Target, the DUF1890 domain-containing protein: MAEGQTPQPKTALLVLGCPQVPVQTSIALYLINRLKKAGISPVVAGNKAANTLLVVADQDRHYLGEVIDLDRAIGLITDGKRTFDLCFVFIHNDAGVSYAATMGAISKAKLYGLVYGEHFEEQAKKIDFPCTVVAAKAVHNPLPLKKAIDEVAPWAA

Starting nanobody (VHH), numbered sequentially along the chain: EVQLVESGGGLVKPGGSLRLSCAASGFSFGIYTMAWFRQAPGKEREFVSAINRDGTTLYADSVKGRFTISRDNAKNSLYLQMNSLRAEDTAVYYCARSNTSVPSDDENLYARWGQGTLVTVSS

The structures and outcomes described here are all computational predictions, assessed where the two proteins meet, and none was measured.

## Design 1: I31F

The swap I31F, in the binder's CDR1, was computed to be unfavorable relative to the starting design. Ile31 had rested against Glu121, Ala124 and Lys125 on a target helix. With phenylalanine there, the binder could not be placed reliably. A rigid ring may fit this helical surface less well than a compact, branched side chain.

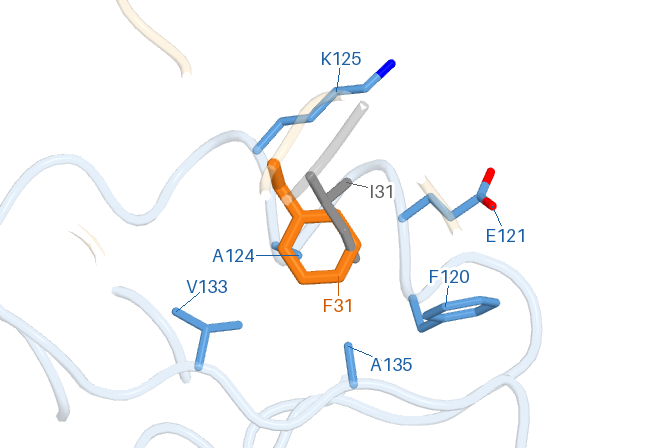
I31F beside target Glu121, Ala124 and Lys125, with the old side chain in gray, the new one in orange and target residues in blue. Each close-up shows one of several predicted models, with close polar atoms joined by dashes; only those that persist from model to model count as bonds in the text.

## Design 2: Y32I

At the next CDR1 position, Y32I made predicted binding weaker. Tyr32 had only grazed target Ala135, and the isoleucine variant had no dependable bound structure. So small a contact does not explain the loss, although the ring might help hold the binder's own loops in shape.

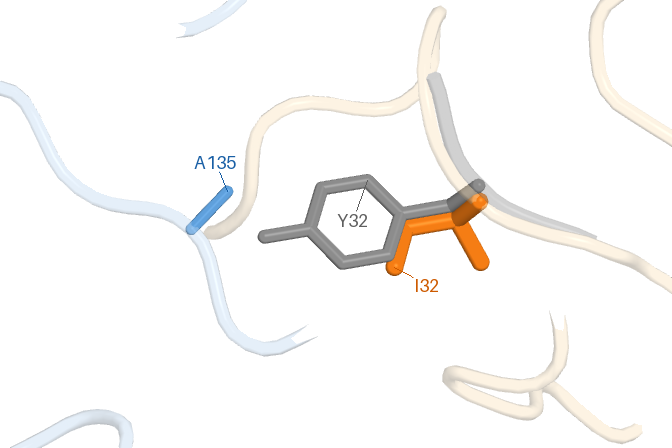
Y32I next to target Ala135.

## Design 3: S101V

With S101V in CDR3, predicted binding was weaker. Ser101 had hydrogen-bonded to the backbone of target Phe129 and Cys131, and its own backbone made a further bond to Cys131. The valine variant's placement was uncertain. Valine has no hydroxyl, so it probably left the polar backbone of this target loop short of a partner.

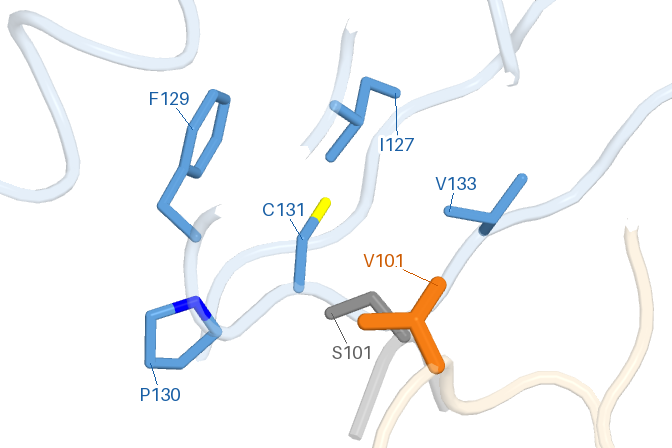
S101V at the target loop containing Phe129, Pro130 and Cys131.

## Design 4: R53E and S101L

Combining R53E in CDR2 with S101L in CDR3 was computed to be strongly unfavorable. Arg53 had bonded to the backbone of target Ala124 and leaned on Lys125, while Ser101 held target Phe129 and Cys131. No trustworthy complex emerged. Neither new side chain can normally donate a hydrogen bond to a backbone carbonyl, so either swap could have contributed.

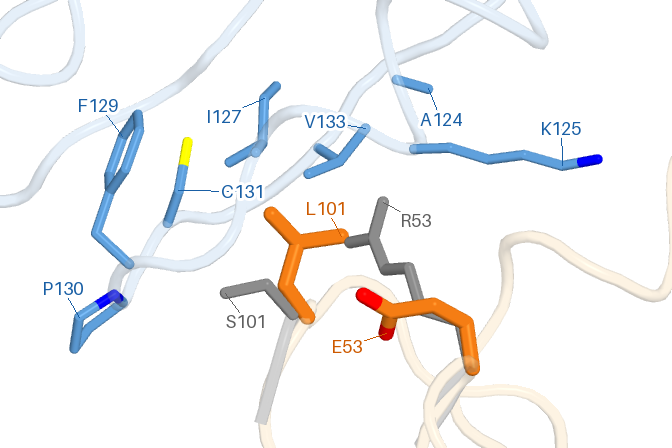
R53E and S101L laid onto the earlier design's pose, near target Ala124, Lys125, Phe129 and Cys131.

## Design 5: R97H and S101I

Two CDR3 swaps, R97H and S101I, together gave much weaker predicted binding. Arg97 had made only glancing contact with target Glu151, whereas Ser101 bonded to the target loop. The variant's position on the target was unresolved. Loss of the serine hydroxyl is again a plausible cause, but histidine's share cannot be separated out. The starting design remained the running best.

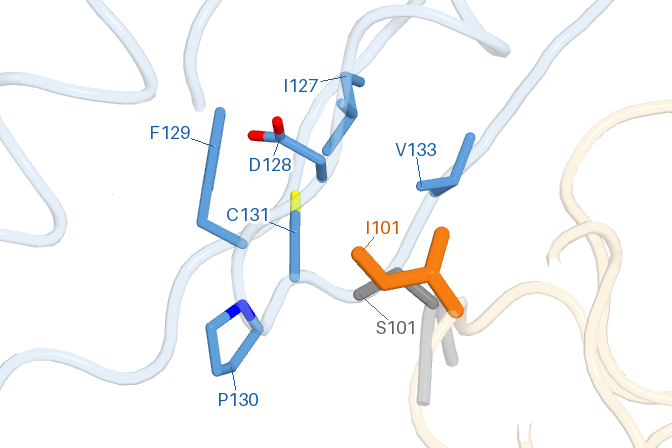
S101I superimposed on the earlier design's pose, beside target Phe129, Pro130 and Cys131.

## Design 6: R53K

The CDR2 swap R53K made predicted binding much stronger. Where arginine had bonded to the backbone of target Ala124, lysine bonded to the backbone of Lys125 and Ile127, still lying against Lys125. In CDR3, Ser101 also gained packing against target Cys131, and Val102 against target Pro130.

Both side chains are positive, so the difference probably lies in geometry. Backbone carbonyls are often exposed where a helix ends, and lysine's compact ammonium group may fit among them better than arginine's broad, flat tip. This design became the running best, carrying Lys53 forward.

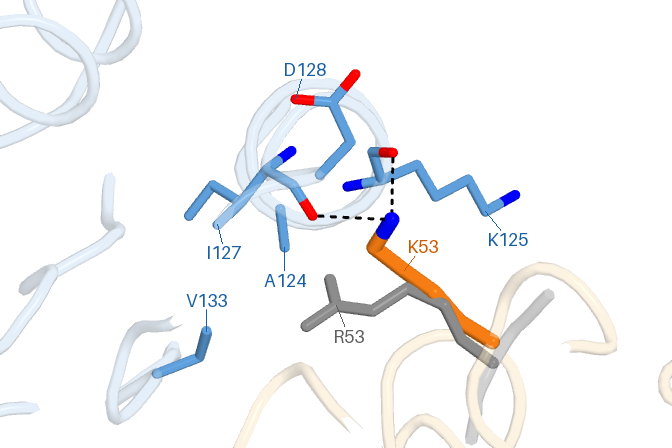
R53K near target Ala124, Lys125 and Ile127.

## Design 7: K53S

At the same position, K53S was computed to be highly unfavorable against the new running best. Serine kept no lasting contact with the target, giving up lysine's backbone bonds to Lys125 and Ile127 along with its packing. Although serine can donate a hydrogen bond, it is uncharged and presumably too short to span this gap.

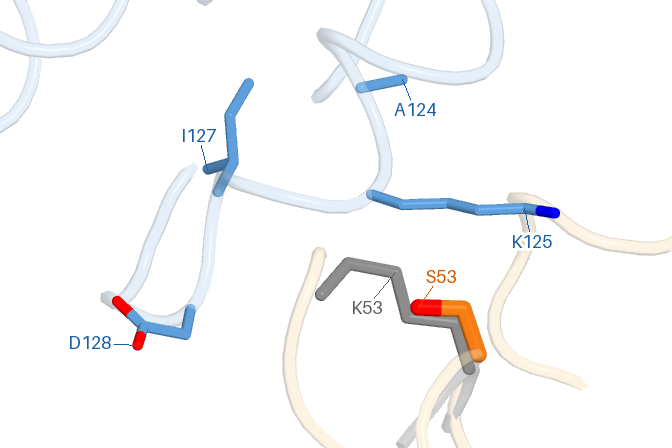
K53S with target Lys125, Ile127 and Asp128.

## Design 8: Y32N

Y32N in CDR1 left predicted binding far weaker. Tyrosine's light touch on target Ala135 gave way to a complex that could not be modelled with confidence. Asparagine is polar, like the tyrosine hydroxyl, but lacks the ring, which suggests that polarity alone does not serve this position.

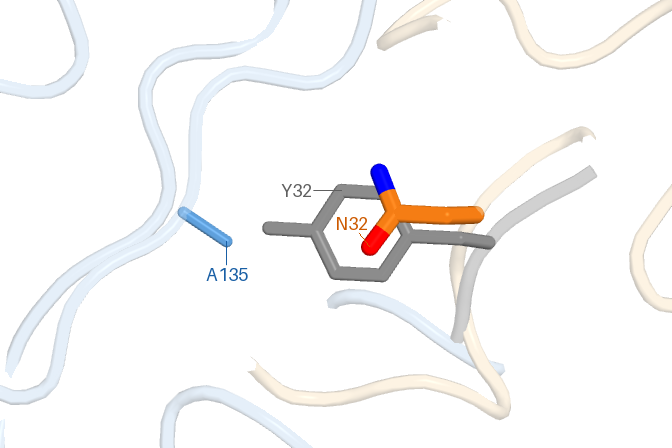
Y32N alongside target Ala135.

## Design 9: Y32A

Trimming the same side chain with Y32A was computed to be very unfavorable. Ala32 lost the faint contact with target Ala135. Farther away, binder Ser101 and Val102 lost their packing against target Cys131 and Pro130, respectively. That a CDR1 swap altered CDR3 contacts supports the inference that Tyr32 helps position the binding loops.

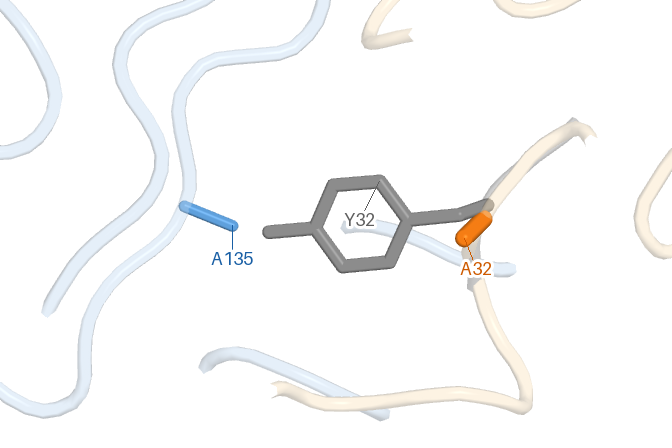
Y32A and the nearby target Ala135.

## Design 10: T100W

With T100W in CDR3, predicted binding was stronger. Thr100 had merely brushed target Cys131 and Thr132, while tryptophan lay against both and against Pro130. Its broad indole ring probably covered enough surface, where the target loop runs into a strand, to outweigh the accompanying loss of binder Ser101's packing against Cys131. Trp100 joined Lys53 in the running best.

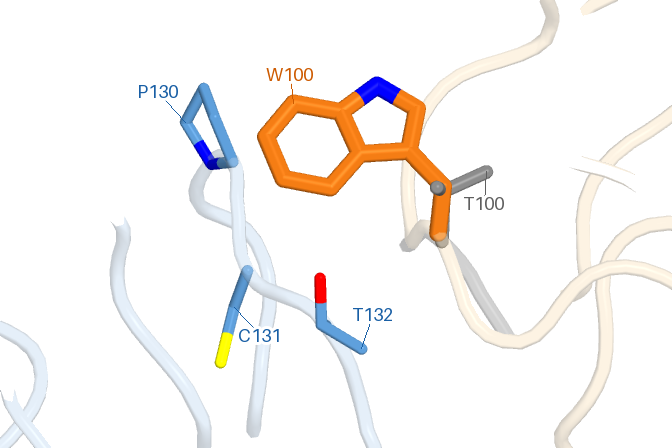
T100W beside target Pro130, Cys131 and Thr132.

## Design 11: I31W and W100Y

The pair I31W in CDR1 and W100Y in CDR3 was computed to be unfavorable. Trp31 contacted target Ala135 in place of Ala124 and Lys125, and binder Ser28 stopped packing against target Glu121. Tyr100 retained target Pro130 and Cys131 but lost Thr132. Both loops gave up contacts, so neither swap can be blamed alone.

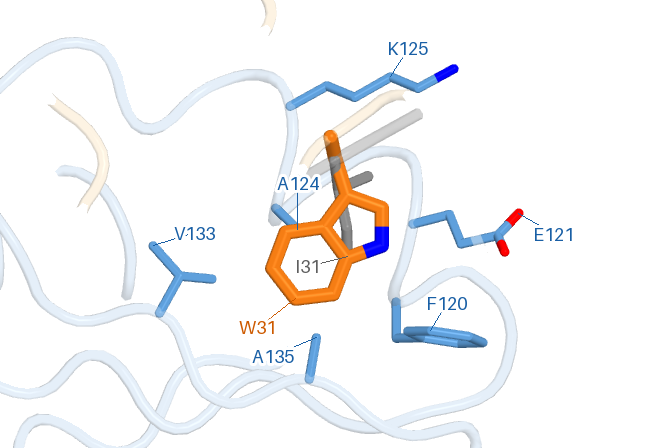
I31W among target Glu121, Ala124, Lys125 and Ala135.

## Design 12: I31D

Introducing a charge into CDR1 with I31D made predicted binding much weaker. Isoleucine had sat against target Ala124 and Lys125, and no reliable arrangement was found for aspartate. A nearby lysine might seem inviting, but much of its side chain is hydrocarbon. A carboxylate is probably costly to bury there and might also be repelled by target Glu121.

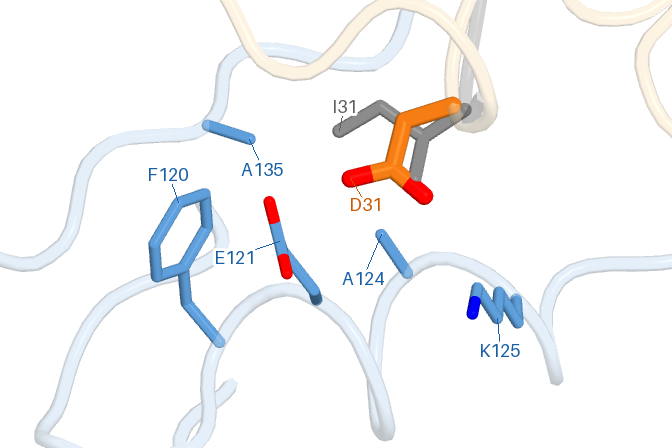
I31D laid onto the earlier design's pose, near target Glu121, Ala124 and Lys125.

## Design 13: N99S

N99S in CDR3 left predicted binding essentially unchanged. Like asparagine, serine made two kinds of hydrogen bond to the backbone of target Val133, through its own backbone and through its side chain. It lost asparagine's packing against target Val152, apparently at little cost, which suggests that the bonds mattered more. The running best kept Asn99.

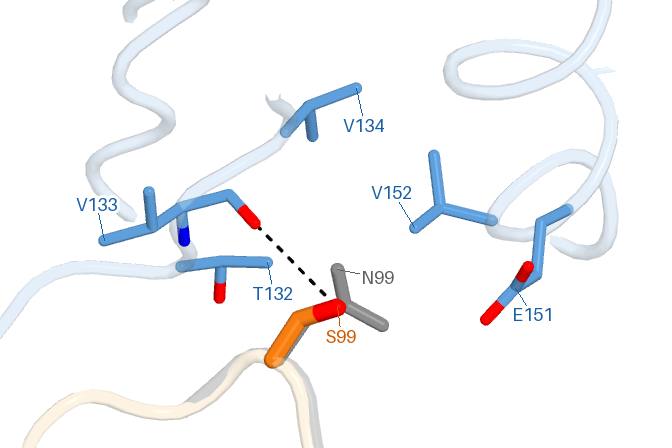
N99S near target Val133 and Val152.

## Design 14: I31Y and Y32L

Swapping two CDR1 neighbors, I31Y and Y32L, was computed to be strongly unfavorable. Tyr31 kept target Ala124, left Lys125, and reached Val133 and Ala135, bonding to the backbone of Ala135. Leu32 lost the marginal contacts Tyr32 had with those same two strand residues. The added contacts do not explain the outcome. Removing Tyr32 fits the earlier losses at that position, but Tyr31 may also have contributed.

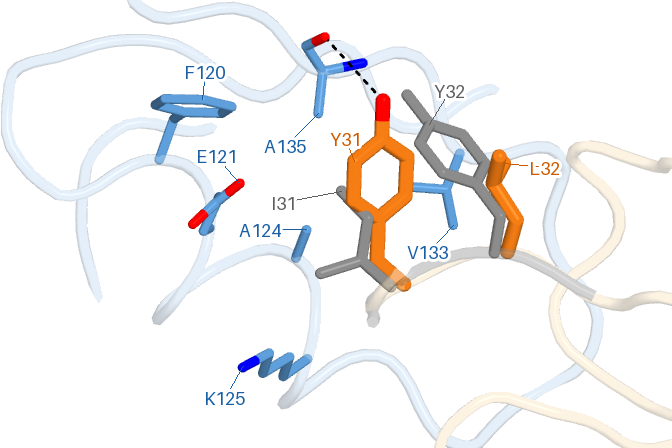
I31Y and Y32L with target Ala124, Lys125, Val133 and Ala135.

## Design 15: A111L and R112Y

Swapping two CDR3 neighbors, A111L and R112Y, was computed to be favorable. Ala111 had no persistent target contact, whereas leucine reached Val152 on a target helix. Arg112's salt bridge with target Glu151 was replaced by a hydrogen bond and packing from tyrosine.

An exposed salt bridge competes with water and often contributes little, so exchanging it for more packing may have helped, although the gain belongs to the pair. Both swaps entered the running best alongside Lys53 and Trp100.

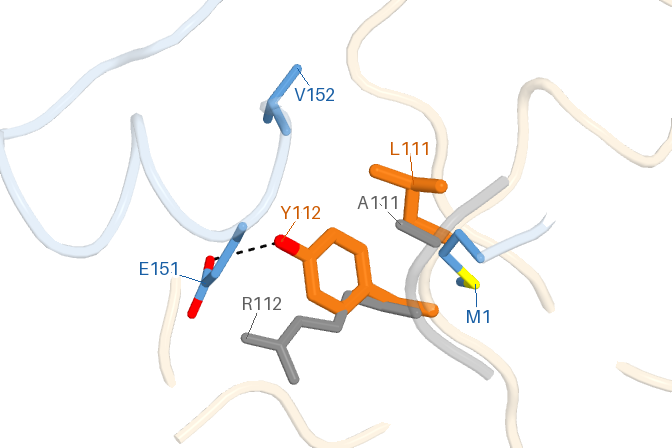
A111L and R112Y beside target Glu151 and Val152.

## Design 16: N99M

After the CDR3 swap N99M, predicted binding was far weaker. Methionine preserved the backbone-to-backbone bond with target Val133 and the packing against Val152, but lost the side-chain bond to Val133. Serine had made the opposite trade without apparent harm. Together they suggest that a small hydrogen-bonding side chain is what counts here, though methionine's bulk may have added to the penalty.

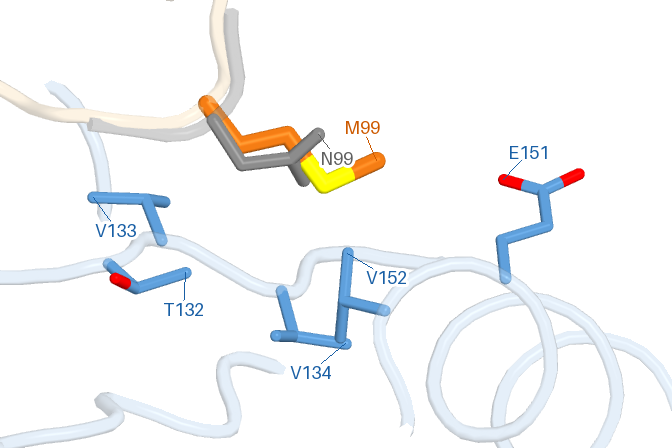
N99M next to target Val133, Val134 and Val152.

## Design 17: L111P

L111P, near the end of CDR3, was computed to be unfavorable. Proline did not maintain leucine's contact with target Val152. Since Tyr112 stayed in place, the result suggests that the leucine's hydrophobic contact is useful in itself, although proline could also have strained the loop's backbone.

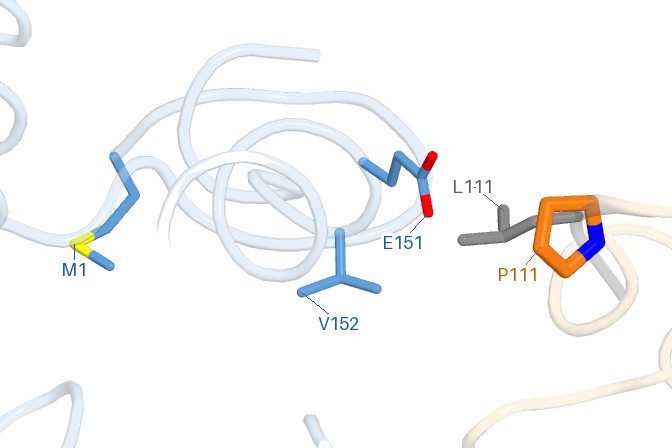
L111P near target Glu151 and Val152.

## Design 18: I31M and W100V

Together, I31M in CDR1 and W100V in CDR3 gave much weaker predicted binding. Ile31 had covered target Ala124 and Lys125, and Trp100 the target stretch from Pro130 to Thr132. The variant had no convincing bound arrangement. Valine offers much less surface than tryptophan, and methionine is more flexible than isoleucine, so either or both could be responsible.

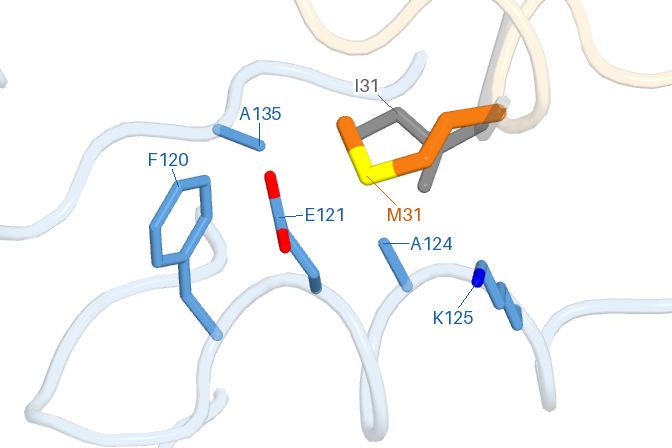
I31M beside target Glu121, Ala124 and Lys125.

## The best design and what the predictions favor

Design 15 ranked highest overall, with predicted binding much stronger than that of the start. It carried R53K, T100W, A111L and R112Y.

Its sequence: EVQLVESGGGLVKPGGSLRLSCAASGFSFGIYTMAWFRQAPGKEREFVSAINKDGTTLYADSVKGRFTISRDNAKNSLYLQMNSLRAEDTAVYYCARSNWSVPSDDENLYLYWGQGTLVTVSS

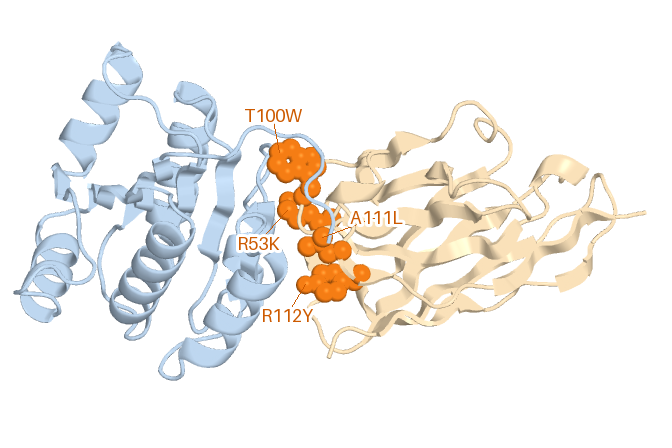
The whole final complex, with the target in pale blue, the binder in pale orange and side chains that differ from the start as orange spheres.

The predictions favor a binder that hydrogen-bonds to this target's exposed backbone. Lysine at binder position 53 reached target Lys125 and Ile127, where arginine and serine fared much worse. A small polar residue at 99, asparagine or serine, paired with target Val133, and serine at 101 engaged target Phe129 and Cys131.

Around those bonds, the predictions favor side chains shaped to each patch: isoleucine at 31 against target Ala124 and Lys125, tryptophan at 100 across target Pro130 to Thr132, and leucine at 111 with tyrosine at 112 against target Val152 and Glu151. Binder Ser28 and Val102 also contacted target Glu121 and Pro130, respectively, but were never varied. Binder Tyr32 appears worth keeping despite its slight contact, since every design that replaced it ranked lower.

The computed outcomes argue against hydrophobic replacements for the hydrogen-bonding side chains at binder positions 99 and 101, an aromatic ring or a negative charge at 31, a small side chain at 100, and proline at 111.